Scientist: How does a small protein grip a patch of exposed hydrophobic side chains bordered by charged ones? That is the problem posed by this site on a DNA primase/polymerase bifunctional N-terminal domain-containing protein from Actinophytocola.

The target sequence is: MNTAALSSIQHRPAPLWLRDLAHGRAAYEELLGWPVSVRVSERVLCVAVGNALSAVSMPAPLGALVRKELGVALQCGPVFSDPDGARWSFLTRPPEELRPGVAGELARFDVAVAGRGAHLVVPTSPSGGSVVRTWRWLEPPAPGRSLPPAYPVIAVVRRLAERPDMAA

The starting minibinder is: SFDVFKVLAEETGMPTPKDGNFTLEIFLTLLAEKYGIPKKAVDDLLDSFSDEKFIEFLKKHGLSVEDFLKVIKENV

Co-folded model of the target and the binder:
């Protein structure tokens, strides 16, 4: 114990989860300017939804079509997947207003706009990861690139979700 | 005297000083979750941190340095 305790200052590796969270929080803050918080019990990083950042989340099959259409138009911002690959979240600037009729329409398609005060779990690294069953970037954020407005994402969702051939 | 950041470096293996504040936040949060300490109390301590204030914080909540060390060891 005594010799191991002295050695741990210089040679003992920290647990991977602790190092990954520290590196990820630093990377989000240093590279992107995103103030992330740690949800320690779940060992994940979160961003607060507020004046600079929001998300539009949706089922993955719809997300794939939306990502493709936004990509063709060069309007796709960062996109990440939940661990199960079931839901994709498109990061945007917050919409200034979302009319109740539009919100209801989005809810029918299982599409949600993150509300002010919510916290979004984000992947531990801003450069993405390929670890199965983790939060992971599909379109990683880029340093120096502002988030896109929400309305193009919402407009594409509304157009695509009403088509009869919208199936998983 | 007691040096919280030295203890954290020794027990967790995280390099100091750059990672010290992060590591402190993590293990104070784990301590607070284990012992039912409100998040505001942790945030207040972190906003104006010193080793003396850390010891006072532990005493206020009926805890000892050994309780803190145990939380660290349980999670590394």

Colleague: The site spans a target helix bearing W17, L18, L21, A22 and R25, along with V38 on a strand and V40 in a loop. The binder meets it mainly through its second helix and M14, in the preceding loop. Every structure, gain, loss or lack of change here is computed rather than measured.

Scientist: Each variant is compared with the template, the best design so far. What does I26V+T29K do, in the second helix?

Colleague: The modelled interface improves, and this becomes the template. The smaller V26 keeps isoleucine's contacts with target W17, L18, V38 and V40. K29 lies against target V40, as threonine does, and adds a hydrogen bond to the backbone of V38. Binder E25 and E33 also gain contact with target V38 and V40, respectively. Lysine's reach plausibly helps, though the changes aren't tested separately.

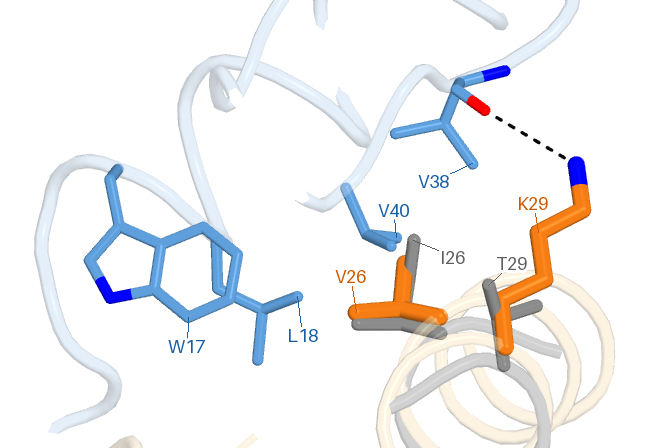
I26V+T29K beside target W17, L18, V38 and V40, with old side chains gray, new ones orange and target residues blue. Here and below, any dashes link polar atoms that lie close in one sampled model; the discussion ignores those that don't recur across predictions.

Scientist: What about M14I+L30F+K40S+S64T?

Colleague: It is predicted to bind more weakly. I14 keeps methionine's contacts with target A14, L18 and R19, while F30 adds target W17 to leucine's contact with V40. Binder positions 40 and 64 make no lasting contact before or after. The contacts don't explain the loss.

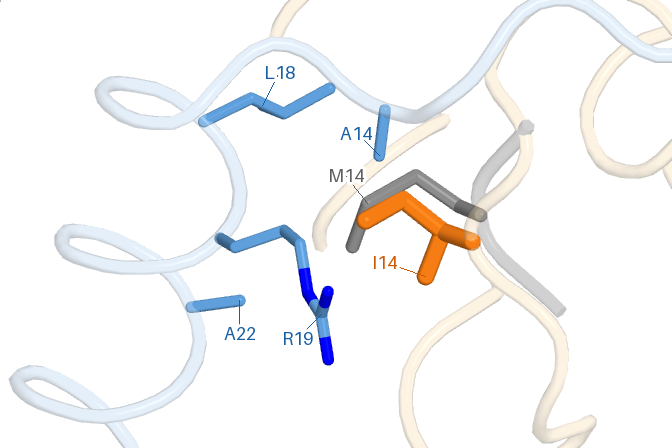
M14I with target A14, L18, R19 and A22.

Scientist: And G13Y+N75D, in the loop and the last helix?

Colleague: A large predicted loss, with no reliable placement of the binder. In the template, G13 grazes target R12 and A14, and N75 has a backbone hydrogen bond with target W17. Either the added bulk or the new charge could be responsible.

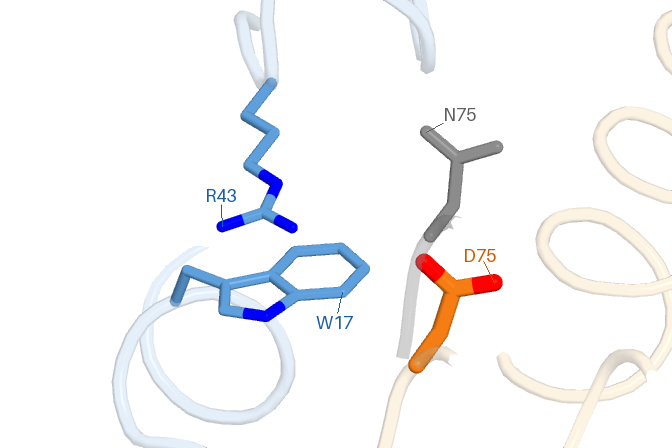
N75D with target W17 and R43.

Scientist: How does E25K+L30F fare?

Colleague: The modelled interface deteriorates sharply, and no dependable pose emerges. The template's E25 rests against target V38, and its L30 against V40. In the starting design E25 also pairs with target R25, so lysine may bring like charges together, but its effect can't be separated from that of F30.

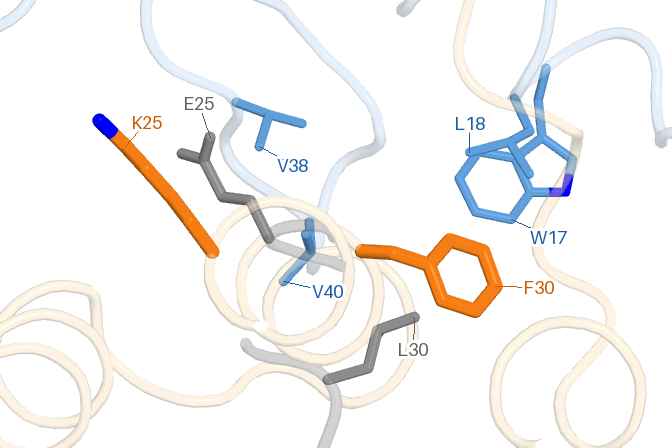
E25K+L30F laid onto the template's pose, with target W17, L18, V38 and V40.

Scientist: What happens with T23D, in the second helix?

Colleague: It is predicted to bind far more weakly, and its position on the target becomes uncertain. T23 has no stable target contact to lose. Perhaps a carboxylate is costly so near the hydrophobic patch around target L18, or it unsettles the binder's helix.

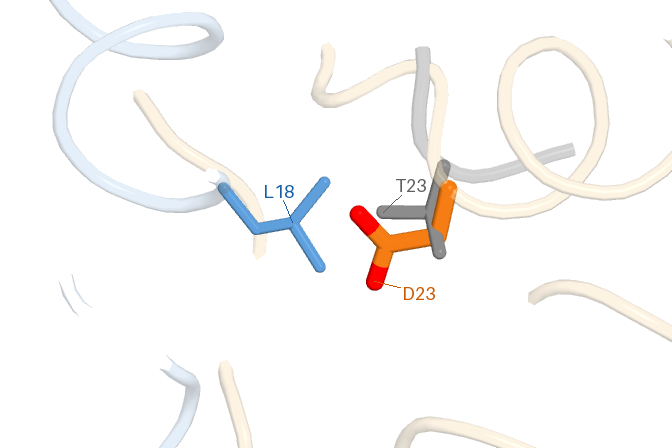
T23D laid onto the template's pose, near target L18.

Scientist: Take M14F+T16D+L30I+V76S.

Colleague: That gives a large predicted loss. F14 keeps methionine's partners and also reaches target A22, I30 still meets target V40, and binder position 16 stays out of contact. However, S76 only brushes target P15, where valine sits snugly, and binder V26 loses target V40. Thinner hydrophobic packing may outweigh the ring's extra reach, though no one change can be blamed.

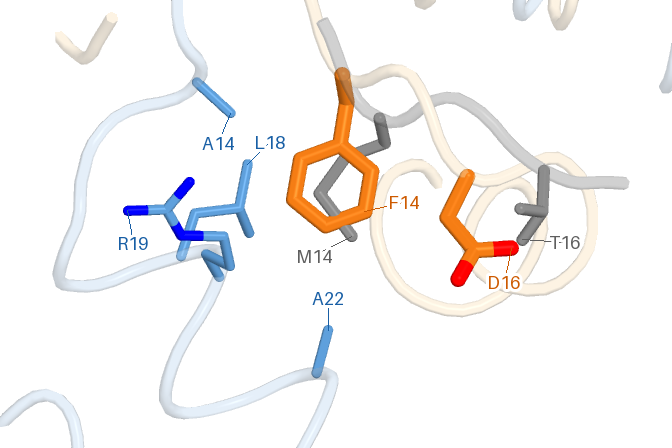
M14F+T16D with target A14, L18, R19 and A22.

Scientist: What does G13E do by itself?

Colleague: The modelled interface deteriorates greatly. Yet where glycine hardly touches the target, glutamate lies against target H11, R12 and P13 and hydrogen-bonds to the backbone of R12. Those contacts don't account for a loss. The binder's loop may need a backbone shape that glycine adopts easily, which would also fit the variant containing G13Y.

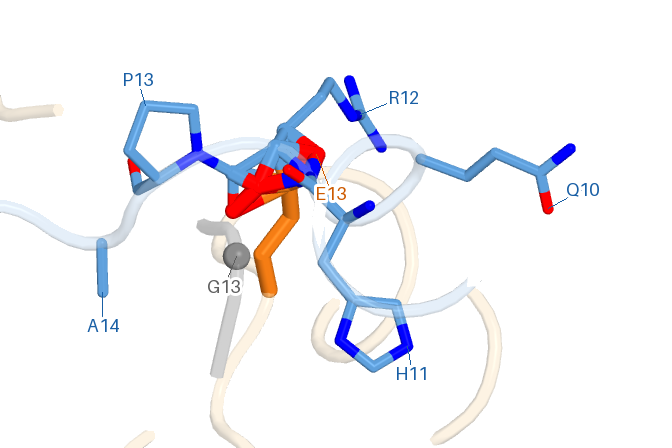
G13E with target Q10, H11, R12, P13 and A14.

Scientist: And F22V, in the second helix?

Colleague: Predicted binding is much weaker. The F22 ring spans target L18, L21, A22, R25 and V38, whereas valine reaches only A22 and R25. Binder E25 gains a hydrogen bond to the backbone of target V38, but that apparently can't replace a broad nonpolar surface bridging the target's helix and strand.

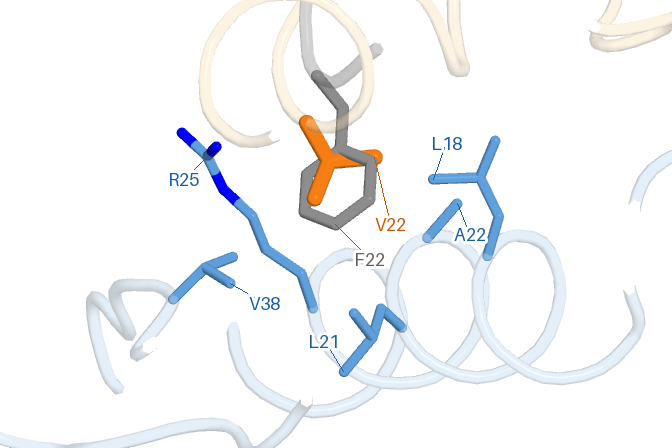
F22V with target L18, L21, A22, R25 and V38.

Scientist: What comes of F22M+V26Y?

Colleague: A steep predicted loss, with no trustworthy model of the complex. Methionine gives up the flat ring at binder position 22, while tyrosine may crowd the space that V26 occupies among target W17, L18, V38 and V40. Either could disrupt the center of the interface.

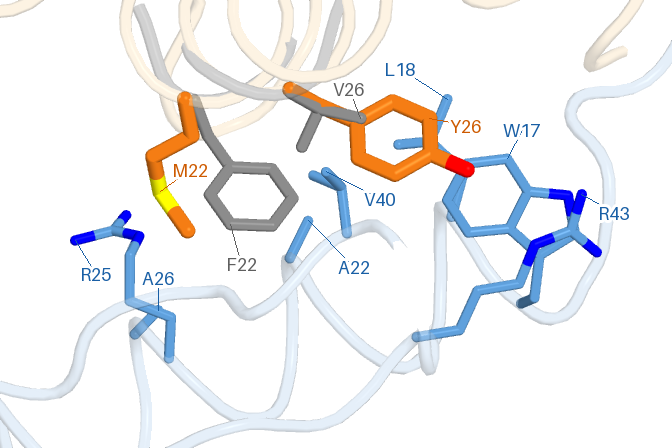
F22M+V26Y laid onto the template's pose, with target W17, L18, A22, R25, A26, V40 and R43.

Scientist: How about G13Y+L30F?

Colleague: The modelled interface deteriorates severely, leaving the binding mode unresolved. The template's G13 skims target R12 and A14, and its L30 meets target V40. Every variant replacing G13 fares badly, so tyrosine is a reasonable suspect, although F30 isn't cleared.

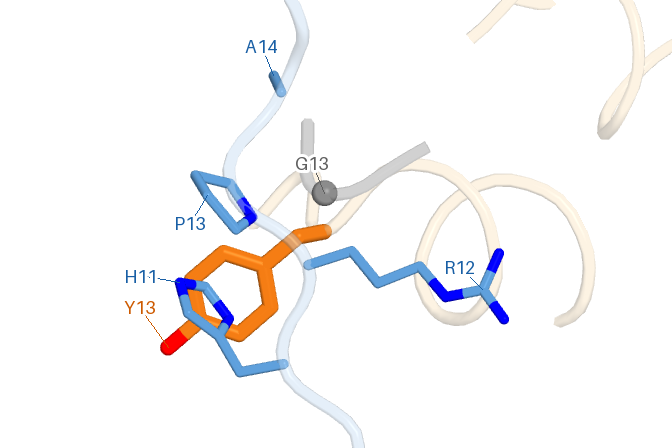
G13Y laid onto the template's pose, with target H11, R12, P13 and A14.

Scientist: What about E10L, in the first helix?

Colleague: It is predicted to bind much more weakly and finds no convincing pose. E10 has no persistent target contact, so the contacts offer no explanation. Its charge might support the binder's fold or favor the approach to nearby target R12.

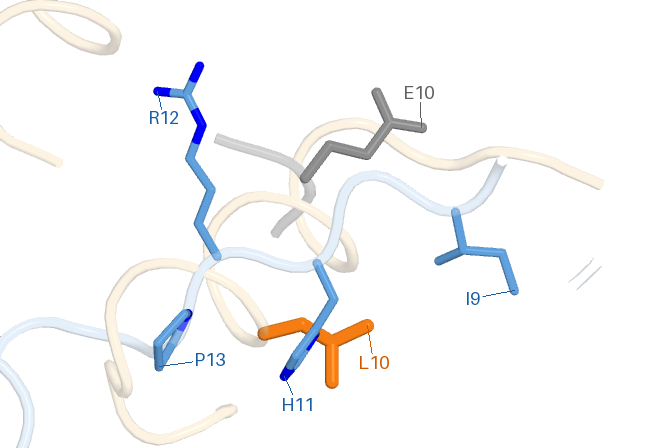
E10L laid onto the template's pose, with target I9, H11, R12 and P13.

Scientist: And M14Q, in the loop?

Colleague: The predicted loss is large. Methionine nestles against target A14, L18 and R19, while glutamine only glances off A14 and L18. The side chains are similar in length, which suggests that a polar amide is a poor substitute for methionine's nonpolar tip here.

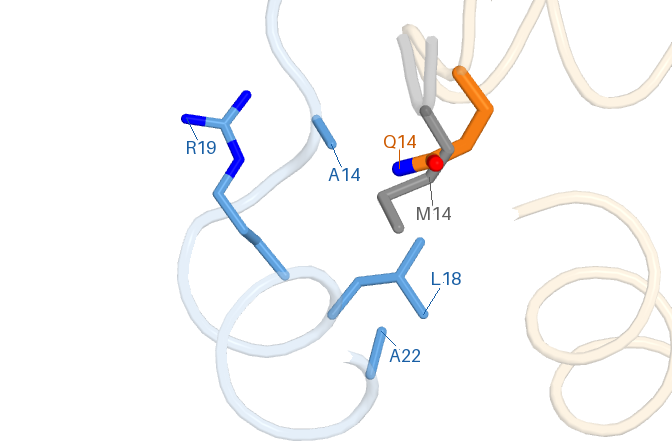
M14Q with target A14, L18, R19 and A22.

Scientist: Farther along that loop, what does D19Y do?

Colleague: It is predicted to bind more tightly, so Y19 joins the template. Aspartate scarcely reaches target A22, whereas tyrosine lies against both A22 and H23. Binder V76 also picks up target R12. The ring probably helps by covering more of the target's helix than a short, charged side chain can.

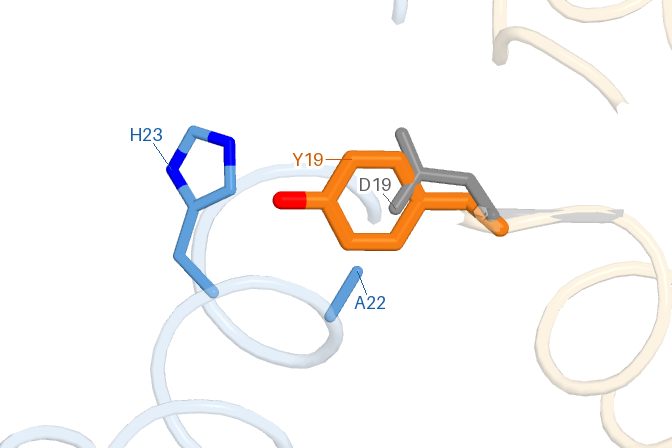
D19Y with target A22 and H23.

Scientist: How does E10G+E25Y compare?

Colleague: The modelled interface deteriorates. In this template, E25 forms a salt bridge with target R25 and rests against V38; tyrosine loses the bridge and only grazes V38. Binder V26 also loses target V38, and K29 loses its hydrogen bond there. G10 gives up glutamate's faint contact with target Q10. The disruption around position 25 is a plausible cause, but glycine could also weaken the first helix.

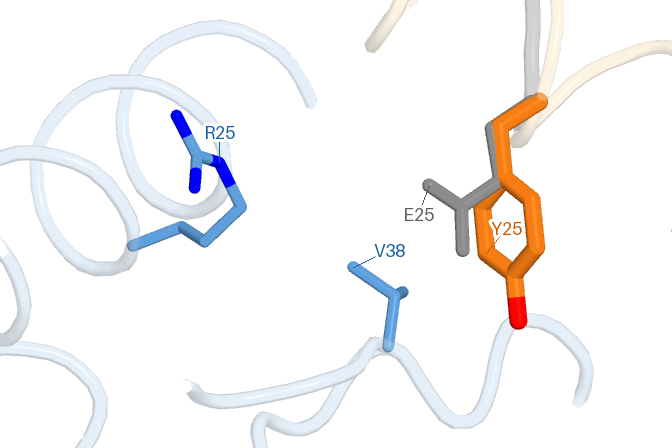
E25Y with target R25 and V38.

Scientist: What about G20K+T23V+L30F+A32G, all in the second helix?

Colleague: A predicted gain, and all four changes enter the template. F30 touches target W17 as well as V40, extending leucine's coverage. K20, V23 and G32 make no lasting target contact, and threonine's light touch on target L18 disappears. Binder F22 loses target L18, E33 loses target S41, and N75 loses its hydrogen bond with target W17. The new aromatic contact may help, but F30 also appears in losing variants, so the credit belongs to the combination.

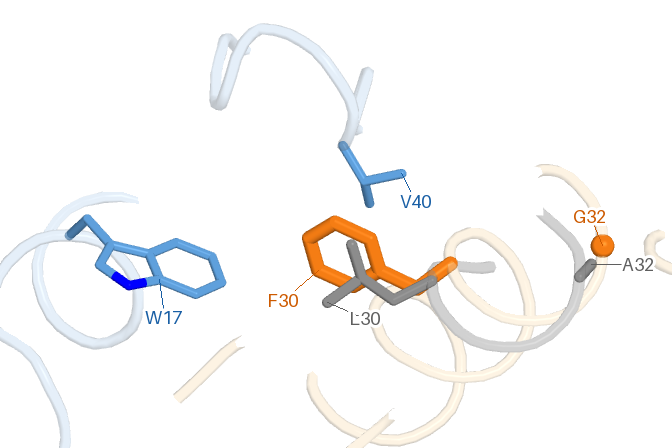
L30F+A32G with target W17 and V40.

Scientist: What is the effect of F22L?

Colleague: The binder is predicted to hold on far more weakly. Leucine keeps target L21, A22 and R25 but loses the ring's contact with V38. Valine loses that contact too, suggesting that hydrophobicity alone isn't enough and that this position needs phenylalanine's reach and shape.

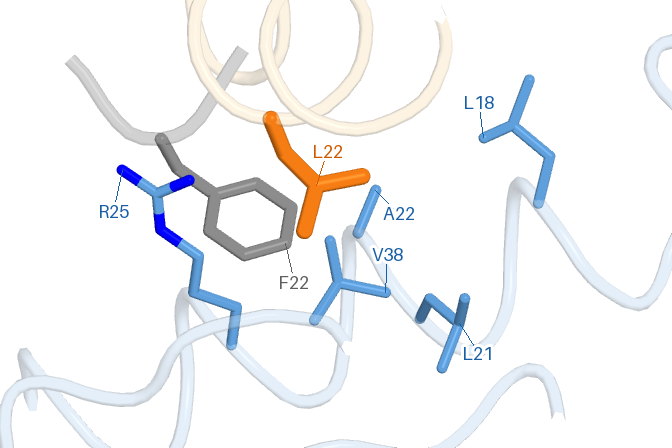
F22L with target L18, L21, A22, R25 and V38.

Scientist: And A9S+M14F+K29T+F30L?

Colleague: That is a predicted loss. F14 again adds target A22, and binder position 9 remains out of contact. T29 and L30 both keep target V40, but T29 lacks lysine's packing and hydrogen bond at V38, and L30 lacks the ring's contact with W17. Binder V26 loses target V38 too. The reduced coverage probably matters, although the changes aren't separated.

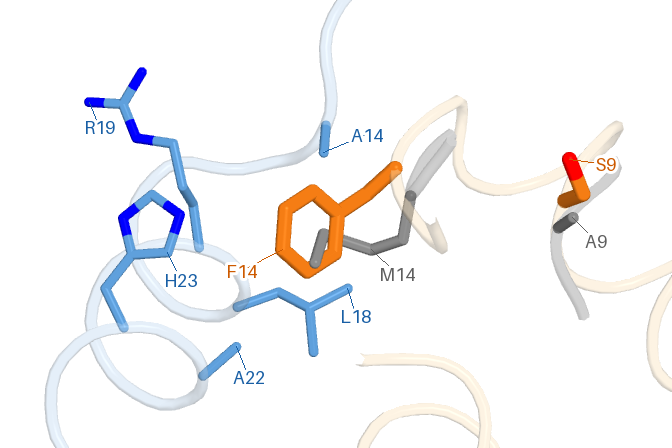
M14F+A9S with target A14, L18, R19, A22 and H23.

Scientist: Which design is best overall?

Colleague: The one carrying D19Y+G20K+T23V+I26V+T29K+L30F+A32G. It is predicted to bind far more tightly than the start, with a confidently modelled interface that also includes a salt bridge from binder K18 to target E30.

Its sequence is: SFDVFKVLAEETGMPTPKYKNFVLEVFLKFLGEKYGIPKKAVDDLLDSFSDEKFIEFLKKHGLSVEDFLKVIKENV

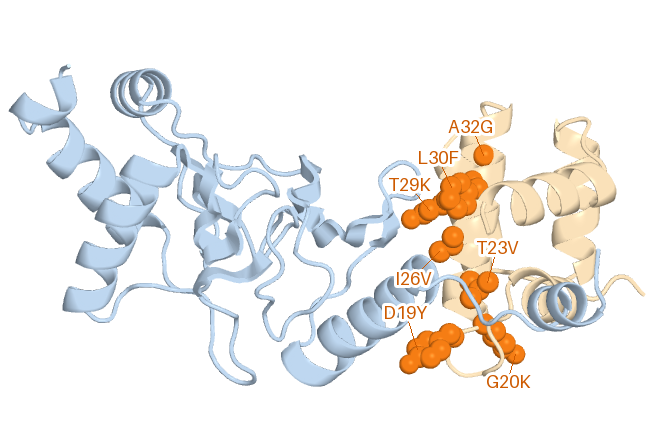
The final complex, with the target pale blue, the binder pale orange and side chains that differ from the start as orange spheres.

Scientist: So what does this target want from a binder?

Colleague: The predictions favor a closely fitted hydrophobic center. Binder F22 bridges the target's helix and V38, a compact V26 sits among target W17, L18, V38 and V40, and F27 covers target L18. In the loop, they favor nonpolar M14 against target A14, L18 and R19, and aromatic Y19 against target A22 and H23. At the rim, the best design pairs acidic E25 with target R25 and extends K29 to the backbone of target V38. Its F30 covers target W17 and V40, though that choice is supported only in combination.

They argue against smaller aliphatic residues at binder position 22, glutamine at 14, aspartate at 23, leucine at 10 and replacing G13. Less directly, they discourage bulk at 26 and giving up the acid at 25. Extra contacts alone don't ensure a predicted gain, and residues that hardly touch the target can still matter.